Scientist: This site on a DUF982 domain-containing protein from Hyphomicrobiales mixes aromatic rings and a methionine with charged side chains, most of them acidic. How does a minibinder cover the greasy parts without stranding those charges away from water?

The target is: MATKKFRAPVVVYIAGPKGFALIESLEQASDFLFDHWPGNDSLAWTDAMKRCADDDAVDDASAAFLAALKDAGIGYDRTVEIY

The starting binder is: SSLVEELRRNRDSLRRAAREAMRLIESEEERRDFLRGRDILVELFAAAEAGDEEEAIRILRENDKGALLRMLRAGAEALRSPSAEEAIEAIERQ

The predicted pose of the binder on its target:
């Protein structure tokens, strides 16, 4: 059960006192998708959930995660990639 | 042990079971069922964090407990998680 890290952590903007969540790994992304499900039948969101939970290649899972955020209209910024 | 105590003790295992059930979704009906169960589980965790046993029991009484149990059992079975099974049994007893 490996926790894979994103190449570039993602800052996701959410309502609440903190105002954002920092997503650094597949596990954190999977938890975020579960906790912040937008309450619709988004295929992008479901696809991201499956890819992040299945330990898919991290780049594919990261792309699916960002696509889900964009589809739901959730603001985000990518941080600097770490090589 | 109380429902709140079991939920707090087994929170991580229950989250893993729900995440695994999420991975297994194949149809729109399964997606809708999962969403109902997911909403209930989030409310239960909030009640457990508050230590509010009566609220946790009310949540189970007033919502689709079956959807919650189906979700959690699917994930717990796939993961072979005894910890999740203990919490599932506590939920079922309510």

Colleague: The structures and binding outcomes here are all predictions, with no measurements behind them. The starting binder has no reliably modelled position on the target. It is our first baseline, meaning the best design so far, on which each step is built and against which it is judged.

Scientist: Classify the effect of binder Arg31 to Phe: is binding increased, decreased or unchanged?

Colleague: Decreased, by prediction. A positive side chain in the second helix becomes a hydrophobic ring, but neither version docks convincingly, so contacts cannot explain the result. Arg31 stays.

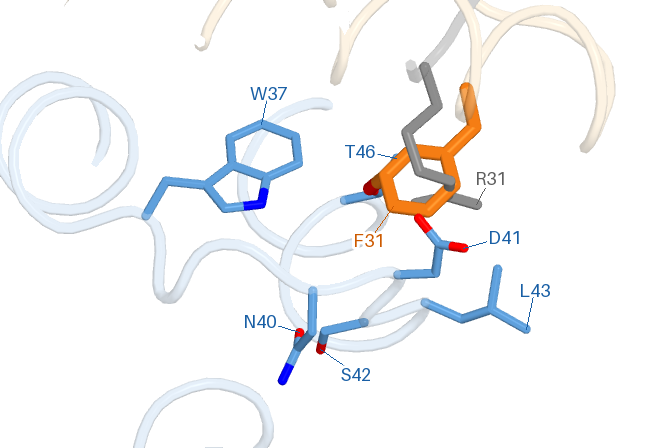
Binder Arg31 to Phe, with the old side chain gray, the new one orange, and target residues including Trp37, Asp41 and Thr46 blue. Only one of the repeated predictions is pictured each time, with dashes for its possible hydrogen bonds; a bond that most other predictions lack is treated as absent in the text.

Scientist: After Met22 to Tyr, Arg23 to Gln and Arg31 to Lys, how well does the binder bind?

Colleague: Probably about as well as before, the model says. The first helix gains a ring and loses a charge, while position 31 stays positive. There is still no dependable interface to interpret, and none of these is kept.

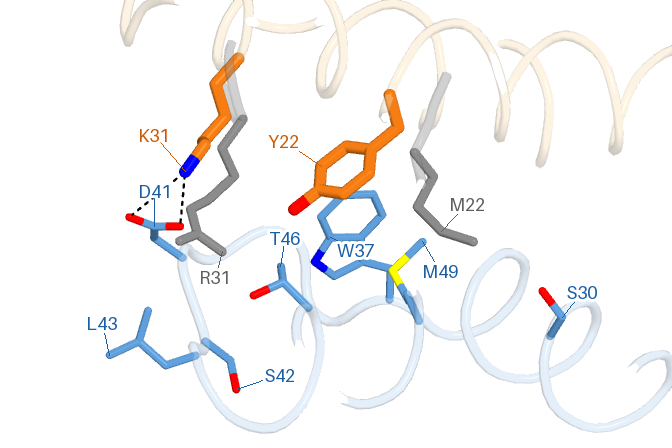
Binder Arg31 to Lys and Met22 to Tyr, with target Trp37, Asp41, Thr46 and Met49.

Scientist: How would Arg15 to Lys with Phe34 to Tyr, both on the binder, change the interaction?

Colleague: It is predicted to strengthen it, and a credible complex emerges. Lys15, in the first helix, forms salt bridges with target Asp31 and Asp35. Tyr34, in the second, just grazes the target's Phe34 and Met49. An amine suits that acidic pair, but arginine is positive too, and the credit cannot be divided. Both substitutions enter the baseline.

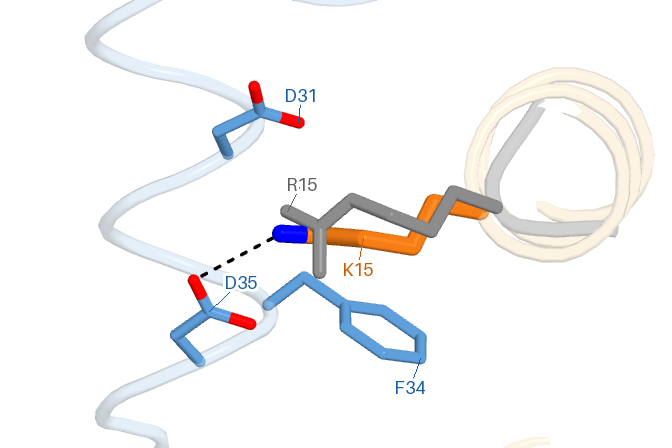
Binder Arg15 to Lys, with target Asp31, Phe34 and Asp35.

Scientist: Weaker or stronger: the binder with Met22 to Gln, Arg23 to Tyr and Arg31 to Gly?

Colleague: Weaker, as computed, and its placement becomes uncertain. In the baseline, Met22 lies against target Met49 and Lys50, while Arg23 and Arg31 form salt bridges with target Asp54 and Asp41, respectively. Losing the hydrophobic contact or either charge could matter, as could glycine loosening the helix. The baseline stands.

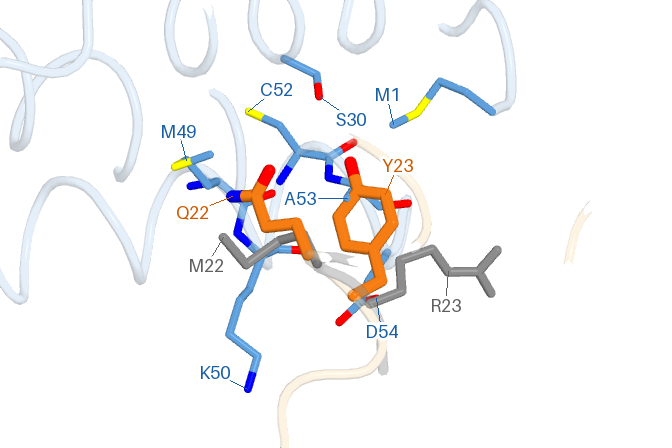
Binder Arg23 to Tyr and Met22 to Gln, overlaid on the earlier pose, with target Met49, Lys50, Ala53 and Asp54.

Scientist: Hypothetically, would Val42 to Ile make this binder worse or better?

Colleague: Worse, in the prediction. Val42, in the second helix, only brushes target Phe34. An extra carbon might seem a way to close the gap, yet the variant has no trustworthy docking, and the contacts do not say why. Val42 is retained.

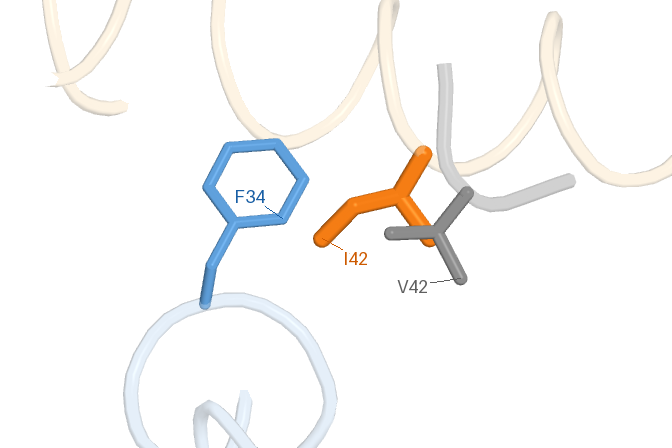
Binder Val42 to Ile, with target Phe34.

Scientist: Before I put binder Arg31 to Tyr on the order sheet, does it help or hurt?

Colleague: Predicted binding suffers, so Arg31 stays. It pairs with target Asp41 and rests against target Thr46, whereas the tyrosine variant finds no clear position. Tyrosine offers bulk and a hydrogen-bonding group, but it cannot supply the positive charge, which is a plausible reason.

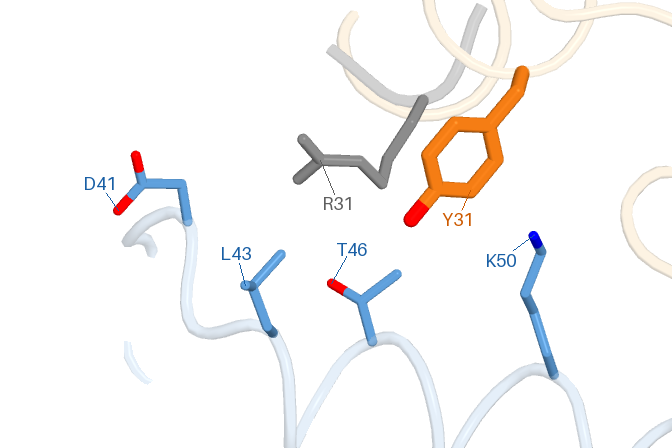
Binder Arg31 to Tyr, with target Asp41, Leu43, Thr46 and Lys50.

Scientist: How would you classify binding with binder Arg38 to Leu and Asp39 to Val?

Colleague: Greatly decreased in the model, with no reliable complex. From the second helix, Arg38 hydrogen-bonds to the backbone of target Phe34 and Asp35 and lies against target Phe34 and Trp37. Asp39 only skims that tryptophan. Leucine's side chain cannot make those hydrogen bonds, so I suspect it most, though valine is also a poor helix former. Neither is kept.

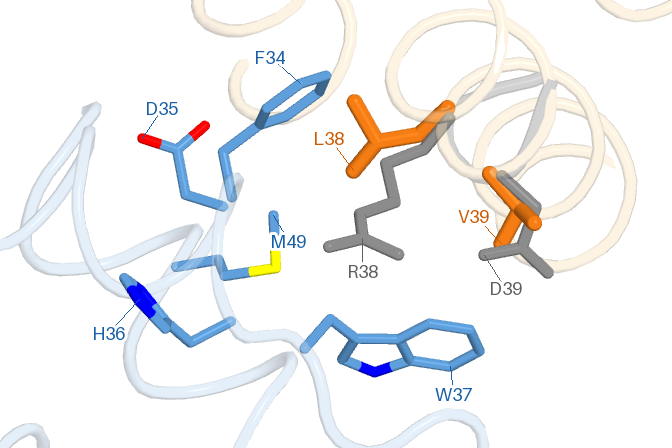
Binder Arg38 to Leu and Asp39 to Val, overlaid on the earlier pose, with target Phe34, Asp35 and Trp37.

Scientist: After Leu35 to Phe, how well does the binder bind?

Colleague: Probably far better than before, by prediction. Leu35, in the second helix, contacts target Trp37 and Thr46, while Phe35 contacts target Trp37 and Met49. Binder Tyr34 now settles against that methionine too, although binder Arg32 loses its salt bridge to target Asp41. The broad ring seems to fit this hydrophobic patch well enough to outweigh the loss. Phe35 joins the baseline.

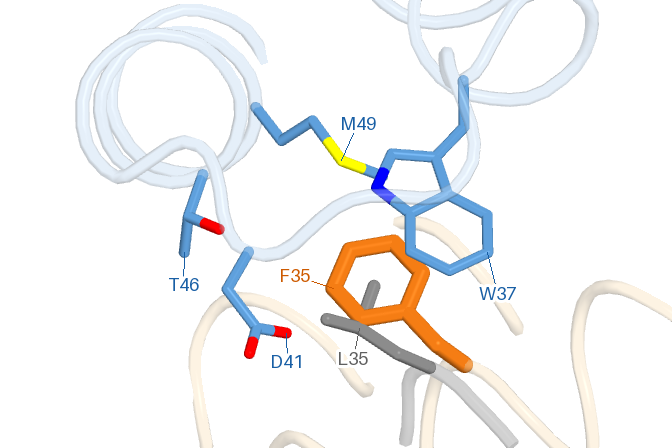
Binder Leu35 to Phe, with target Trp37, Asp41, Thr46 and Met49.

Scientist: How would binder Glu43 to Gln change the interaction?

Colleague: It likely wouldn't change it, according to the model. Neither side chain makes lasting contact with the target from this second-helix position, so removing the charge apparently matters little. The baseline keeps Glu43.

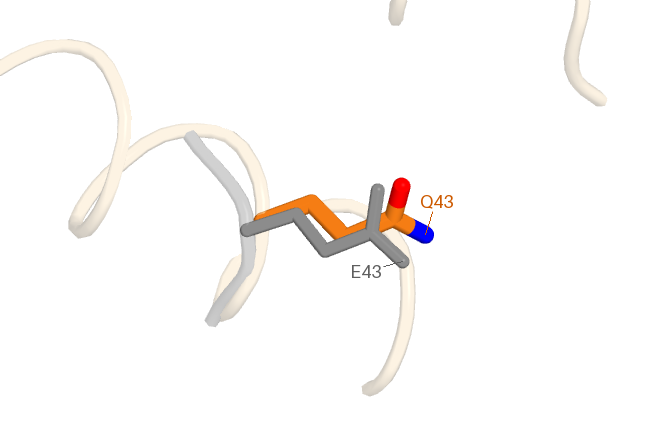
Binder Glu43 to Gln, with no target residue near enough to draw.

Scientist: Weaker or stronger: the binder with Met22 to Asp?

Colleague: Much weaker, as predicted, and no longer clearly docked. Met22 stretches across target Thr46, Met49 and Lys50. Aspartate is shorter and costly to remove from water, and the nearby lysine evidently does not compensate. That suggests a need for nonpolar packing here, and Met22 stays.

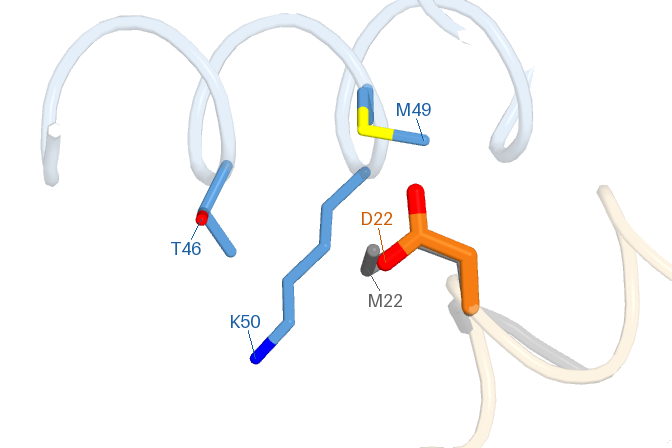
Binder Met22 to Asp, overlaid on the earlier pose, with target Thr46, Met49 and Lys50.

Scientist: Would Val42 to Ile make the present baseline worse at binding or better?

Colleague: Neither, in the prediction. Valine now sits against target Phe34, and isoleucine does the same, while binder Arg23 loses its salt bridge to target Asp54. The substitution is not adopted, but its earlier penalty is gone, so its effect appears to depend on the surrounding sequence.

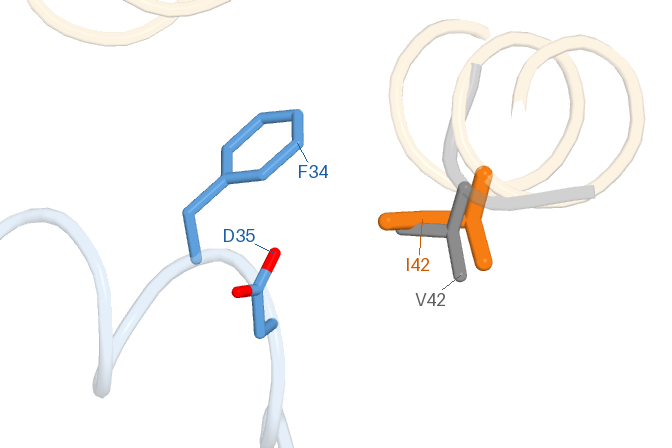
Binder Val42 to Ile, with target Phe34 and Asp35.

Scientist: Before I order the binder with Lys15 to Arg, Arg38 to Tyr and Leu41 to Ile, what happens to binding?

Colleague: It is expected to suffer badly, and the docking becomes unreliable. In the baseline, Lys15 contacts target Asp31 and pairs with target Asp35, Arg38 bonds to the target backbone, and Leu41, in the second helix, leans on target Phe34. Tyrosine probably cannot reproduce arginine's hydrogen-bond geometry, but the other two also reshape contacting side chains. All three are dropped.

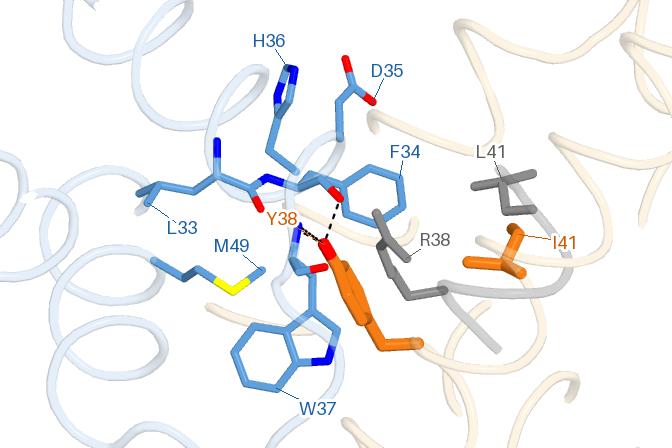
Binder Arg38 to Tyr and Leu41 to Ile, with target Phe34, Asp35, His36 and Trp37.

Scientist: Classify binder Lys15 to Arg, Tyr34 to Ala and Phe35 to Lys: increased, decreased or unchanged binding?

Colleague: Sharply decreased, as computed, with no convincing complex. Tyr34 and Phe35 both cover target Met49, and Phe35 also meets target Trp37. Alanine removes one ring and lysine replaces the other with a charge, plausibly dismantling that hydrophobic cluster. Arg15 may contribute as well. The baseline is unchanged.

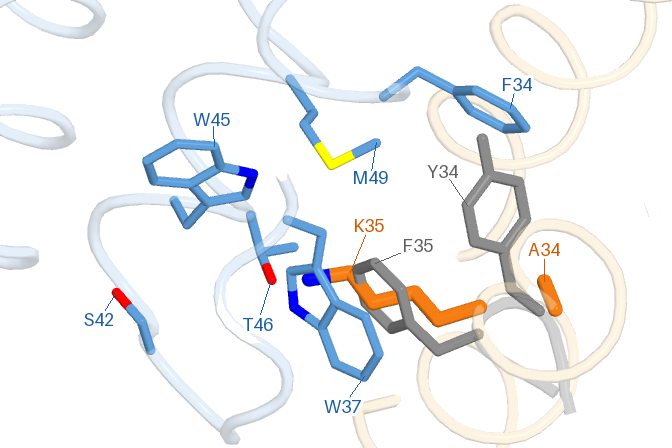
Binder Phe35 to Lys and Tyr34 to Ala, overlaid on the earlier pose, with target Phe34, Trp37 and Met49.

Scientist: After Ile25 to Val, how well does the binder bind?

Colleague: Probably better than before, the model says. Ile25, in the loop between the first two helices, hardly reaches target Lys50, whereas Val25 makes a backbone hydrogen bond to it. Valine's side chain cannot form such a bond, so its smaller size presumably lets the loop sit more favorably. Val25 is carried forward.

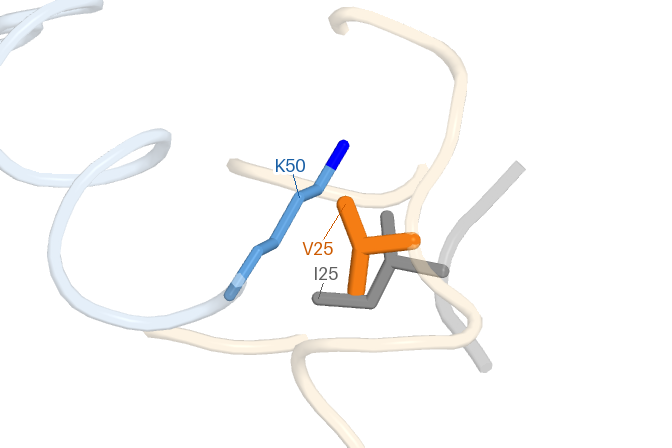
Binder Ile25 to Val, with target Lys50.

Scientist: How would binder Ala18 to Gly, Arg19 to Lys and Val42 to Ile change the interaction?

Colleague: They would strengthen it, by prediction. In the first helix, Gly18 touches target Phe34 less than alanine does. Lys19 gives up arginine's salt bridge to target Glu27 and hydrogen bond to target Ser30, but still lies against that serine, keeps the bridge to target Asp31 and gains contact with target Phe34. Ile42 meets that ring more fully than valine does in this baseline, and binder Lys15 gains packing against target Asp31. The side chains may fit better around the ring as a group, though no single substitution can claim the gain. All three are kept.

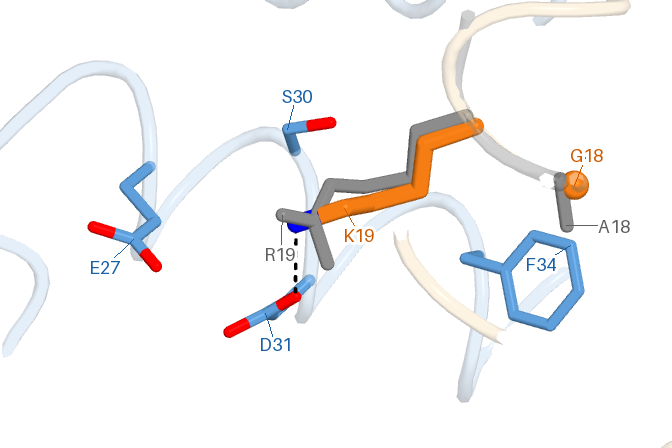
Binder Arg19 to Lys and Ala18 to Gly, with target Glu27, Ser30, Asp31 and Phe34.

Scientist: Weaker or stronger: the binder with Tyr34 to Phe?

Colleague: Weaker, as modelled. Without its hydroxyl, the ring still contacts target Met49 and even adds target Phe34, so the contacts do not explain the decline. This step does isolate a preference for tyrosine in this setting, and Tyr34 stays.

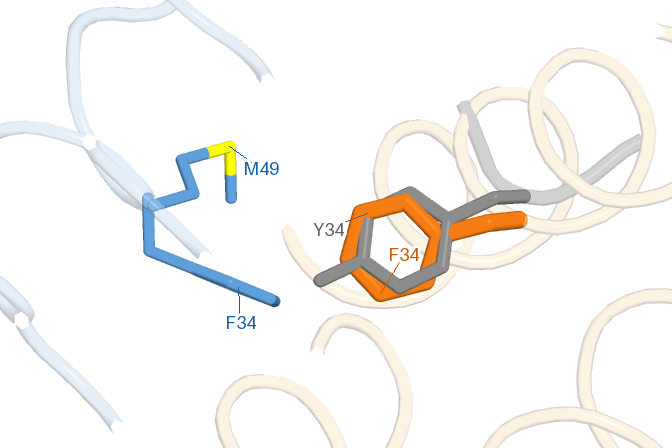
Binder Tyr34 to Phe, with target Phe34 and Met49.

Scientist: Which design comes out best overall?

Colleague: The one carrying Arg15 to Lys, Ala18 to Gly, Arg19 to Lys, Ile25 to Val, Phe34 to Tyr, Leu35 to Phe and Val42 to Ile. It is predicted to bind far better than the start, with a confidently modelled interface.

Its sequence is: SSLVEELRRNRDSLKRAGKEAMRLVESEEERRDYFRGRDILIELFAAAEAGDEEEAIRILRENDKGALLRMLRAGAEALRSPSAEEAIEAIERQ

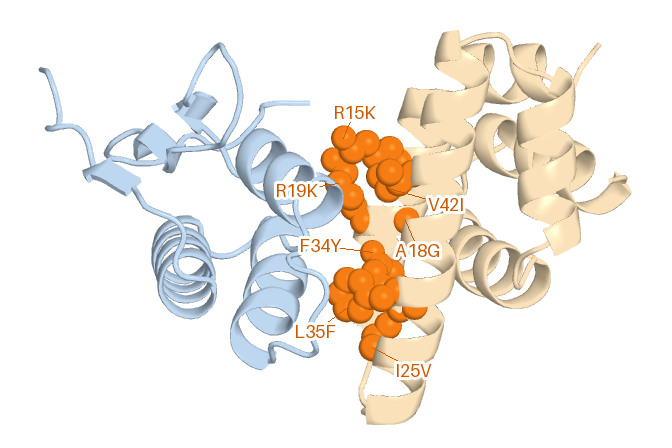
The whole final complex, with the target pale blue, the binder pale orange and side chains that differ from the start as orange spheres.

Scientist: So what does this target want from a binder?

Colleague: The predictions favor hydrophobic cover for target Phe34, Trp37 and Met49. On the binder, that means an aromatic Phe35, a tyrosine at 34, a flexible nonpolar Met22, and aliphatic side chains at 41 and 42. Binder Arg38 combines contact with the rings and hydrogen bonds to the target backbone.

Around that center, they favor positive side chains facing the acids: binder Lys15 toward target Asp31 and Asp35, binder Lys19 toward target Asp31, and binder Arg31 toward target Asp41. In the binder's loop, the compact Val25 accompanies a backbone hydrogen bond to target Lys50.

They argue against aspartate at binder position 22, aromatic rings at 31 and removing the hydroxyl at 34. Less directly, since the evidence comes from combined substitutions, they also argue against replacing Arg38 or putting a charge at 35. Some salt bridges can be given up while predicted binding improves, so each contact is best weighed together with the packing around it.